# Tuning an antibody against a Cuniculiplasma ABM domain protein

The target is an ABM domain-containing protein from Cuniculiplasma. The site spans a helical stretch, neighbouring loops and nearby strands, and the binder is an antibody Fv.

Target sequence: MIVVENRIRVSKDFRNEFEERFKNRQSNLKKFNGFVRNYILKPTGTDDEYVVMTLWESRKDFDSWTDSADFKESHSMPMPQGSILDRPVLKIHEVIQEI

Starting design: VH: QVQLQESGPGLVAPSQSLSITCTVSGFSLTDYSVNWVRQPPGKGLEWLGMIASNGDTDYNSALKSRLSISKDNSKSQVFLKMNSLHTDDTARYYCARLTISESSYWGQGTTVTVSS VL: DIVLTQSPASLSASVGETVTITCRASGNAEYFLAWYQQKQGKSPQLLVYYTSNLADGVPSRFSGSGSGTQYSLKINSLQPDDFGSYYCQHKLGDVTFGGGTKLEIK

A model of the two together, with the target as the first chain:
């Protein structure tokens, strides 16, 4: 099982718009083989980093999703100019323990 | 161990069709897409198209009318067909497993010369 | 289809120098930008993916950056083994390559 995190620093002026993109989004992830769970993590306190965290049974399941038409379609609308403070950071980790 | 290997005709006459086979090992064609990329002598890389794990295809829009990509999952083979060849189609042809993440696997490529 | 314009087309530099190669996209690439190194007679090798993530085994003297339509590959402290051609790539379903940069070491 792998954890894929896309870490995105969002301008305070755009937080509501950023969050609304996920609330109004029709999720099609559940139809993909190996999808486990998705979390949209909001910063607490004064931090501005959101995390789009997706769990997959394997790396091949994630790679199959990123090659899909659904993935391409979901990334066809960029965020507004100035809403993202820094380049997003992509991290991929293998889960070595689950309790 | 992930491997890809191209096998092609070497020399083909203009106006004829090109057929290249990519044989893969170390992964299943039902799990990953395979991409075709070519490189004319002394020139850059040009993406031709891909076949997804589910069999869906996508092509370079400039070449789409001449290209066909198919596969046989049970034989671990991907096929590129290009019609109406020109001398400008002379290139090294690669098959590759490409992702947006850290993995990229390429065959050694096969040279196709289009000449009378 | 996104078009990638890569510059310079060729570049000469000495061992120990720092060089920067640029890649301009015709539209917002959304950080789905990779860099490849190709040595003569060899298949391309992935250096950087998702704008700035180093591929496994790539030395830290390579770094990628950028956003929107403007992306760069930086090579610090050039080594003799760094000569060859470099290509940017955009992949979001479709795949596009830049025209390439030939790096010659003096």
């Amino acid at each position: 099982m792998i954890v894929v995190e896309n870490r995105i620093r969002v301008s305070k002026d755009f937080r509501n718009e950023f969050e609304e993109r996920f609330k109004n989004r029709q999720s099609n992830l559940k139809k993909f083989n190996g999808f486990v769970r998705n979390y949209i993590l909001k910063p607490t306190g004064t931090d501005d980093e959101y995390v789009v965290m997706t769990l997959w049974e394997s790396r091949k399941d994630f790679d199959s999703w990123t090659d899909s038409a659904d993935f391409k379609e979901s990334h066809s609308m960029p965020m507004p100019q100035g809403s993202i403070l820094d380049r997003p950071v992509l991290k991929i980790h293998e889960v070595i323990q689950e309790i | 161990q992930v491997q890809l290997q191209e096998s092609g005709p070497g020399l083909v006459a203009p106006s004829q069709s090109l057929s290249i086979t990519c044989t893969v090992s170390g992964f299943s064609l039902t799990d990953y897409s395979v991409n075709w990329v070519r490189q004319p002598p002394g020139k850059g890389l040009e993406w031709l198209g891909m076949i997804a794990s589910n069999g869906d295809t996508d092509y370079n829009s400039a070449l789409k009318s001449r290209l066909s990509i198919s596969k046989d999952n049970s034989k671990s083979q991907v096929f590129l067909k290009m019609n109406s060849l020109h001398t400008d189609d002379t290139a090294r042809y690669y098959c590759a497993r490409l992702t947006i993440s850290e993995s990229s696997y390429w065959g050694q490529g096969t040279t196709v010369t289009v000449s009378s | 289809d996104i078009v990638l314009t890569q510059s310079p087309a060729s570049l000469s530099a000495s061992v120990g120098e720092t060089v920067t190669i640029t890649c301009r996209a015709s539209g917002n690439a959304e950080y789905f930008l990779a860099w490849y190194q190709q040595k003569q007679g060899k298949s391309p090798q992935l250096l950087v993916y998702y704008t700035s993530n180093l591929a496994d085994g790539v030395p830290s003297r390579f770094s990628g950056s950028g956003s929107g339509t403007q992306y760069s590959l930086k090579i610090n402290s050039l080594q003799p083994d760094d000569f060859g051609s470099y290509y940017c790539q955009h992949k979001l379903g479709d795949v596009t390559f830049g025209g390439g940069t030939k790096l010659e070491i003096k």

Residues are numbered sequentially along each chain, rather than by an antibody convention. All structures and binding effects here are computed, not measured.

## 1. Heavy-chain S103L and light-chain F32H

What happens when S103L in CDR-H3 is paired with F32H in CDR-L1? The mutant scores far below the starting design and has no reliable modelled pose. Originally, heavy-chain Ser103 grazes the target's Arg59 and Asp63, while light-chain Phe32 packs against its Phe71 and His75. Polar histidine may suit that patch poorly, but the substitutions cannot be judged separately.

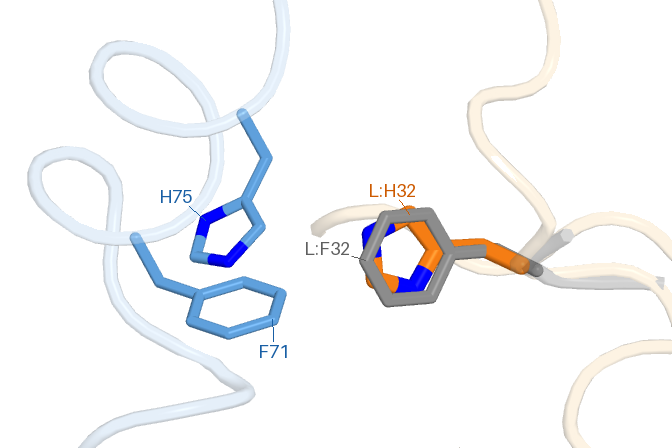
Light-chain F32H beside target Phe71 and His75, with the old side chain gray, the new one orange and target residues blue. Dashes in these pictures mark polar contacts in a single prediction; a bond that most other predictions lack is treated as absent in the text.

## 2. Light-chain D94F

How does D94F in CDR-L3 fare? It scores level with the starting design, which is retained. Light-chain Asp94 forms a salt bridge with the target's Lys72, which phenylalanine only brushes. That charge pair apparently contributes little.

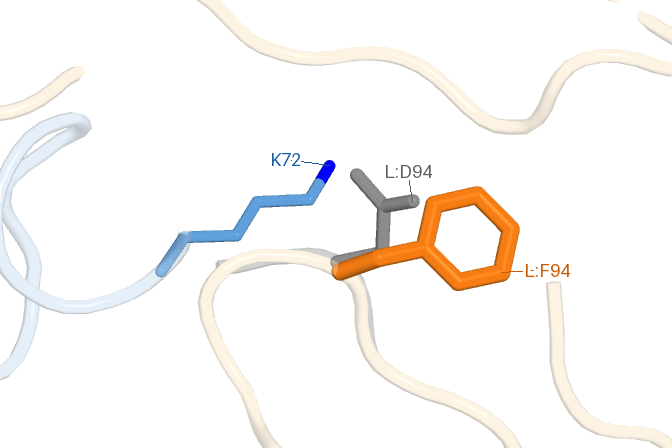
Light-chain D94F beside target Lys72.

## 3. Heavy-chain T99G

What does T99G do in CDR-H3? It is predicted to diminish binding. Heavy-chain Thr99 rests against the target's Asp63, whereas the glycine mutant cannot be placed with confidence. Removing the side chain probably costs packing and loosens the loop.

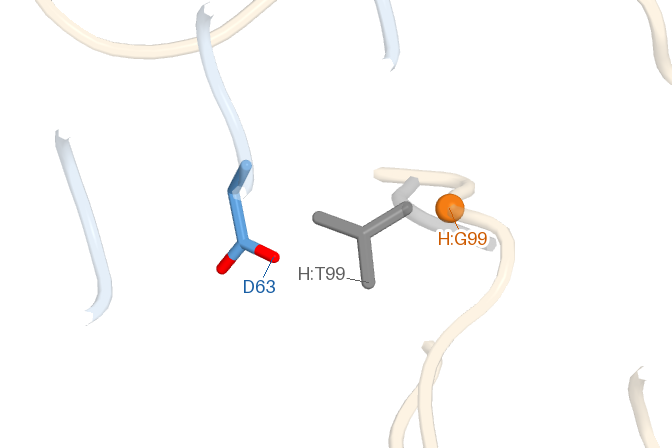
Heavy-chain T99G beside target Asp63.

## 4. Heavy-chain S33K

What follows from S33K in CDR-H1? The mutant underperforms badly in silico. Heavy-chain Ser33 hydrogen-bonds to the target's Asp67, and with lysine no dependable pose emerges. Despite its complementary charge, lysine may be too long, and light-chain Lys91 already pairs with that aspartate.

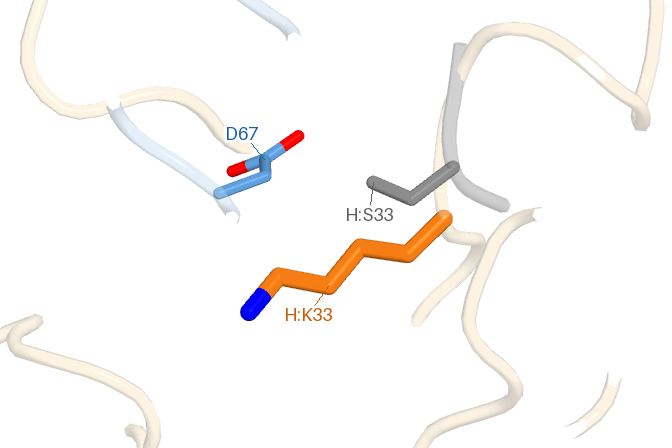
Heavy-chain S33K beside target Asp67.

## 5. Light-chain F32L

How does F32L in CDR-L1 compare? It scores about the same as the starting design and is not kept. Leucine packs against the target's Phe71 and His75 just as phenylalanine does, suggesting that hydrophobic bulk suffices without an aromatic ring.

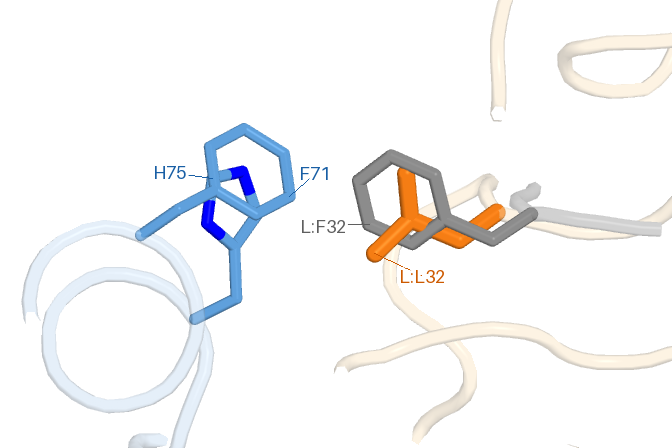
Light-chain F32L beside target Phe71 and His75.

## 6. Heavy-chain A52R

What is the effect of A52R in CDR-H2? It is predicted to boost binding and is carried forward. Heavy-chain Ala52 makes no lasting contact, but arginine lies against the target's Asp67 and Ser68 and hydrogen-bonds to the Asp67 backbone. Its length and donor groups likely let it use surface that alanine cannot reach.

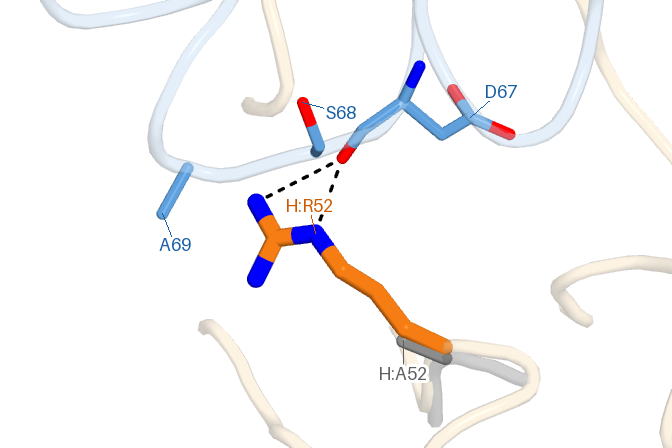
Heavy-chain A52R beside target Asp67, Ser68 and Ala69.

## 7. Light-chain E30D and L92R

How do E30D in CDR-L1 and L92R in CDR-L3 fare together? The pair scores below the best design so far. Light-chain Glu30 packs on the target's Pro78 and hydrogen-bonds to its Met79 backbone; the shorter aspartate only skims that loop. Light-chain Leu92 covers the target's Phe71, Lys72 and His75, while arginine keeps just His75, adding a bond to its backbone. Either loss could be responsible.

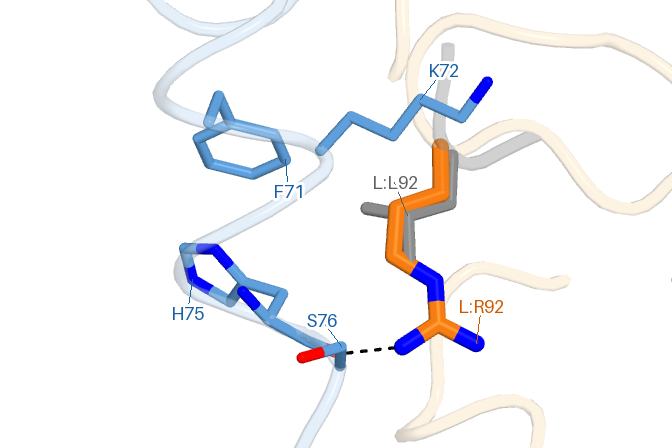
Light-chain L92R beside target Phe71, Lys72, His75 and Ser76.

## 8. Heavy-chain L98F

What does L98F change in CDR-H3? Predicted binding is essentially unaltered, and leucine stays. Heavy-chain Leu98 only grazes the target's Asp67, and phenylalanine makes no persistent contact, so the added bulk seems to offer the interface nothing.

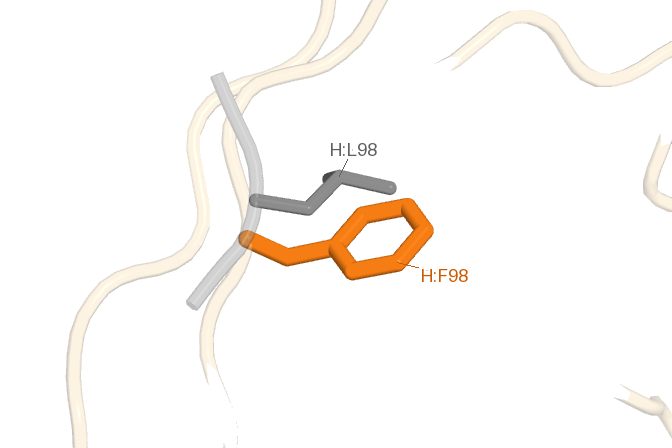
Close-up of heavy-chain L98F, with no target residue near enough to draw.

## 9. Light-chain E30N

Where does E30N in CDR-L1 leave the design? This mutant outperforms the best design so far in silico and replaces it. Glutamate's contacts with the target's Pro78 and Met79 give way to a hydrogen bond with its His75 backbone. Unlike glutamate or aspartate, asparagine can donate to a backbone carbonyl, which may explain the gain.

Other contacts appear too: heavy-chain Tyr32 bonds to target Asp63, heavy-chain Glu102 packs on target Arg59, and light-chain Leu92 reaches target Ser76.

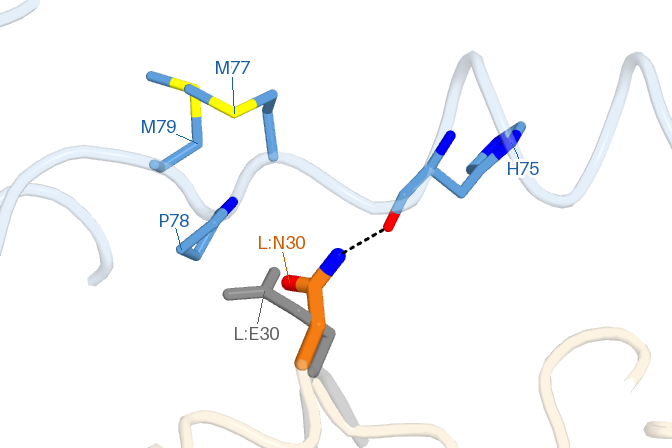
Light-chain E30N beside target His75, Met77, Pro78 and Met79.

## 10. Light-chain Y31V and Y50V

What comes of combining Y31V in CDR-L1 with Y50V in CDR-L2? Together they are predicted to diminish binding. Light-chain Tyr31 packs against the target's Arg87 and Pro88, while valine scarcely reaches Pro88. Light-chain Tyr50 hydrogen-bonds to the target's Asn6 and covers Asn6, Pro88 and Leu90; valine retains only Leu90.

Contacts also shift elsewhere, with heavy-chain Tyr32 losing target Asp63. The valines are probably too small for this surface, though neither is tested alone.

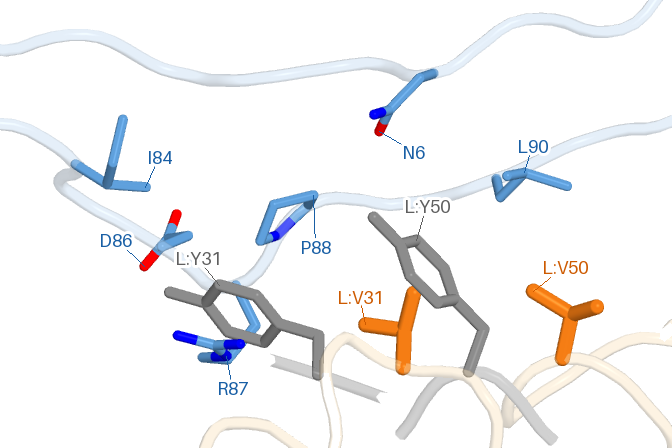
Light-chain Y31V and Y50V beside target Asn6, Arg87, Pro88 and Leu90.

## 11. Heavy-chain R52Y

How does R52Y in CDR-H2 perform? It underperforms the best design so far in silico, so arginine remains. Tyrosine touches the target's Asp67 but lacks arginine's hydrogen bond to that residue's backbone. Alanine lacks it too, suggesting that the bond, perhaps helped by positive charge, matters more than bulk.

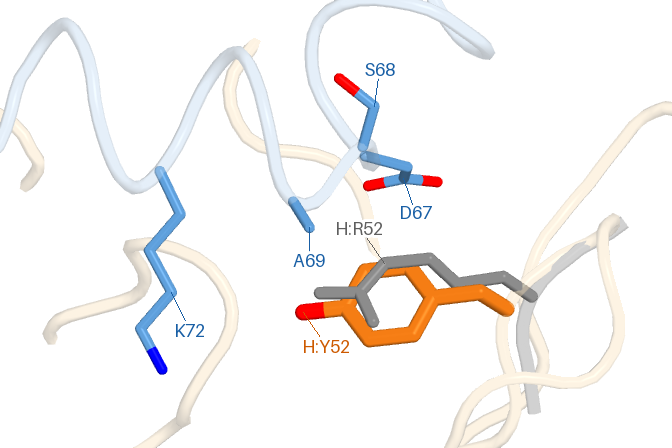
Heavy-chain R52Y beside target Asp67, Ser68, Ala69 and Lys72.

## 12. Light-chain N53Q

What does N53Q do in CDR-L2? The mutant scores above the best design so far and takes its place. Glutamine preserves asparagine's hydrogen bond to the target's Leu90 backbone and adds packing against Val89 and Leu90. The extra methylene plausibly fits this hydrophobic strand better, even though heavy-chain Tyr32 and Ser101 lose their hydrogen bonds to target Asp63.

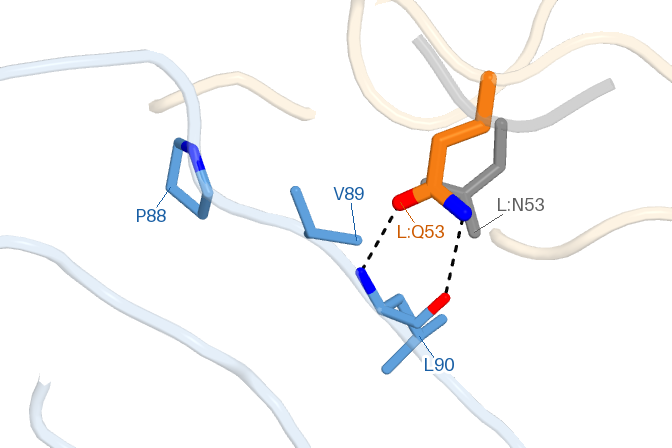
Light-chain N53Q beside target Pro88, Val89 and Leu90.

## 13. Heavy-chain S103Y

What results from S103Y in CDR-H3? It scores on a par with the best design so far and is set aside. Serine and tyrosine both merely brush the target's Arg59, and heavy-chain Tyr32 regains its bond to target Asp63 without evident benefit. Bulk alone at this position therefore seems an unlikely explanation for the S103L and F32H result.

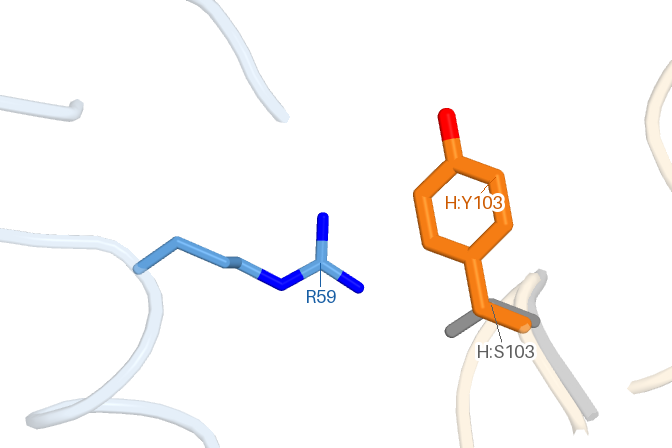
Heavy-chain S103Y beside target Arg59.

## 14. Heavy-chain E102H

How does E102H in CDR-H3 compare? Predicted binding holds roughly steady, and glutamate stays. Histidine replaces the salt bridge to the target's Arg59 with a hydrogen bond, so a polar partner appears sufficient without a negative charge.

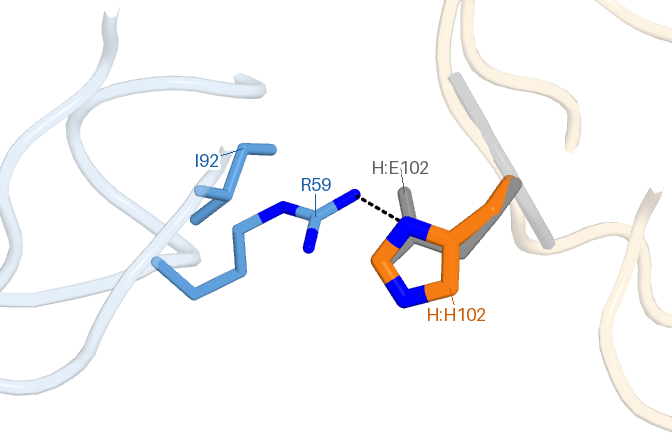
Heavy-chain E102H beside target Arg59 and Ile92.

## 15. Heavy-chain T99F and S101T

What do T99F and S101T do together in CDR-H3? They are predicted to boost binding, and both are kept. Heavy-chain Phe99 packs against the target's Asp63, as threonine did. Heavy-chain Thr101 keeps serine's hydrogen bond to the target's Arg59 and also meets its Phe62. A broader ring, an added methyl group or both could improve the fit, but their contributions are not separated.

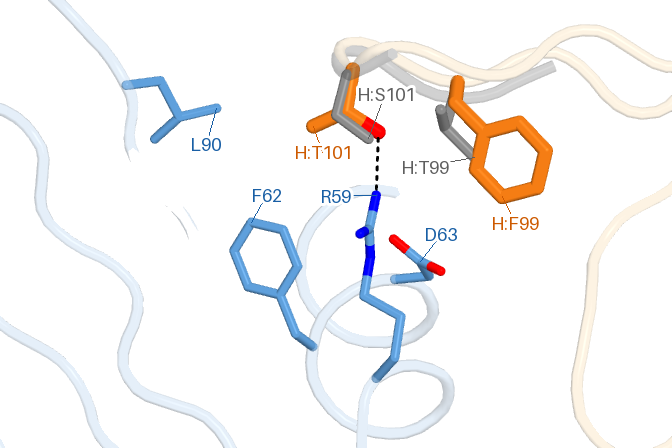
Heavy-chain T99F and S101T beside target Arg59, Phe62, Asp63 and Leu90.

## 16. Light-chain N28I

What is the effect of N28I in CDR-L1? The mutant scores below the best design so far, so asparagine stays. Both side chains pack against the target's Pro78, and light-chain Asn30 even gains a hydrogen bond to the target's Met77 backbone. The contacts do not account for the drop.

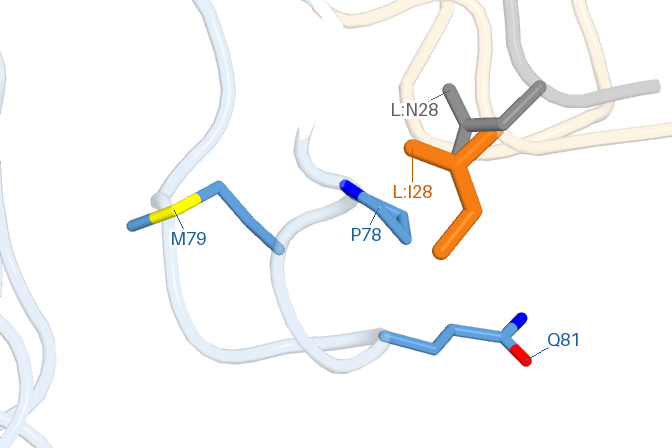
Light-chain N28I beside target Pro78, Met79 and Gln81.

## The resulting design

The best design overall comes from mutant 15 and carries heavy-chain A52R, T99F and S101T with light-chain E30N and N53Q. It scores far above the starting design, and its interface is modelled with confidence.

Final design: VH: QVQLQESGPGLVAPSQSLSITCTVSGFSLTDYSVNWVRQPPGKGLEWLGMIRSNGDTDYNSALKSRLSISKDNSKSQVFLKMNSLHTDDTARYYCARLFITESSYWGQGTTVTVSS VL: DIVLTQSPASLSASVGETVTITCRASGNANYFLAWYQQKQGKSPQLLVYYTSQLADGVPSRFSGSGSGTQYSLKINSLQPDDFGSYYCQHKLGDVTFGGGTKLEIK

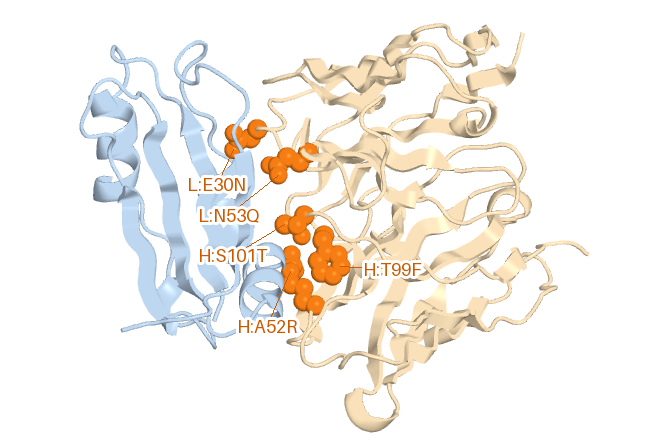
The whole final complex, with the target pale blue, the binder pale orange and side chains that differ from the start as orange spheres.

## What this target wants from a binder

Around the target's Asp67, the predictions favor a small hydrogen-bonding residue at heavy-chain 33 and arginine reaching the backbone from heavy-chain 52, with light-chain Lys91 supplying a salt bridge. Along target Arg59, Phe62 and Asp63, they favor heavy-chain Phe99 and Thr101 as a pair, and a polar partner at heavy-chain 102.

The target's Phe71 and His75 appear to suit hydrophobic side chains: phenylalanine or leucine at light-chain 32, leucine at light-chain 92 and the untested heavy-chain Ile100. Neutral amides are favored for bonding to the target backbone, with light-chain Asn30 at His75 and Gln53 at Leu90. Light-chain Tyr31 and Tyr50 cover the surface around target Pro88.

The predictions argue against lysine at heavy-chain 33, tyrosine at heavy-chain 52, glycine at heavy-chain 99 and isoleucine at light-chain 28. They also disfavor shrinking both light-chain tyrosines to valine, combining light-chain E30D with L92R, and pairing heavy-chain S103L with light-chain F32H. Aromatic rings at heavy-chain 98 or 103, or light-chain 94, bring no predicted gain.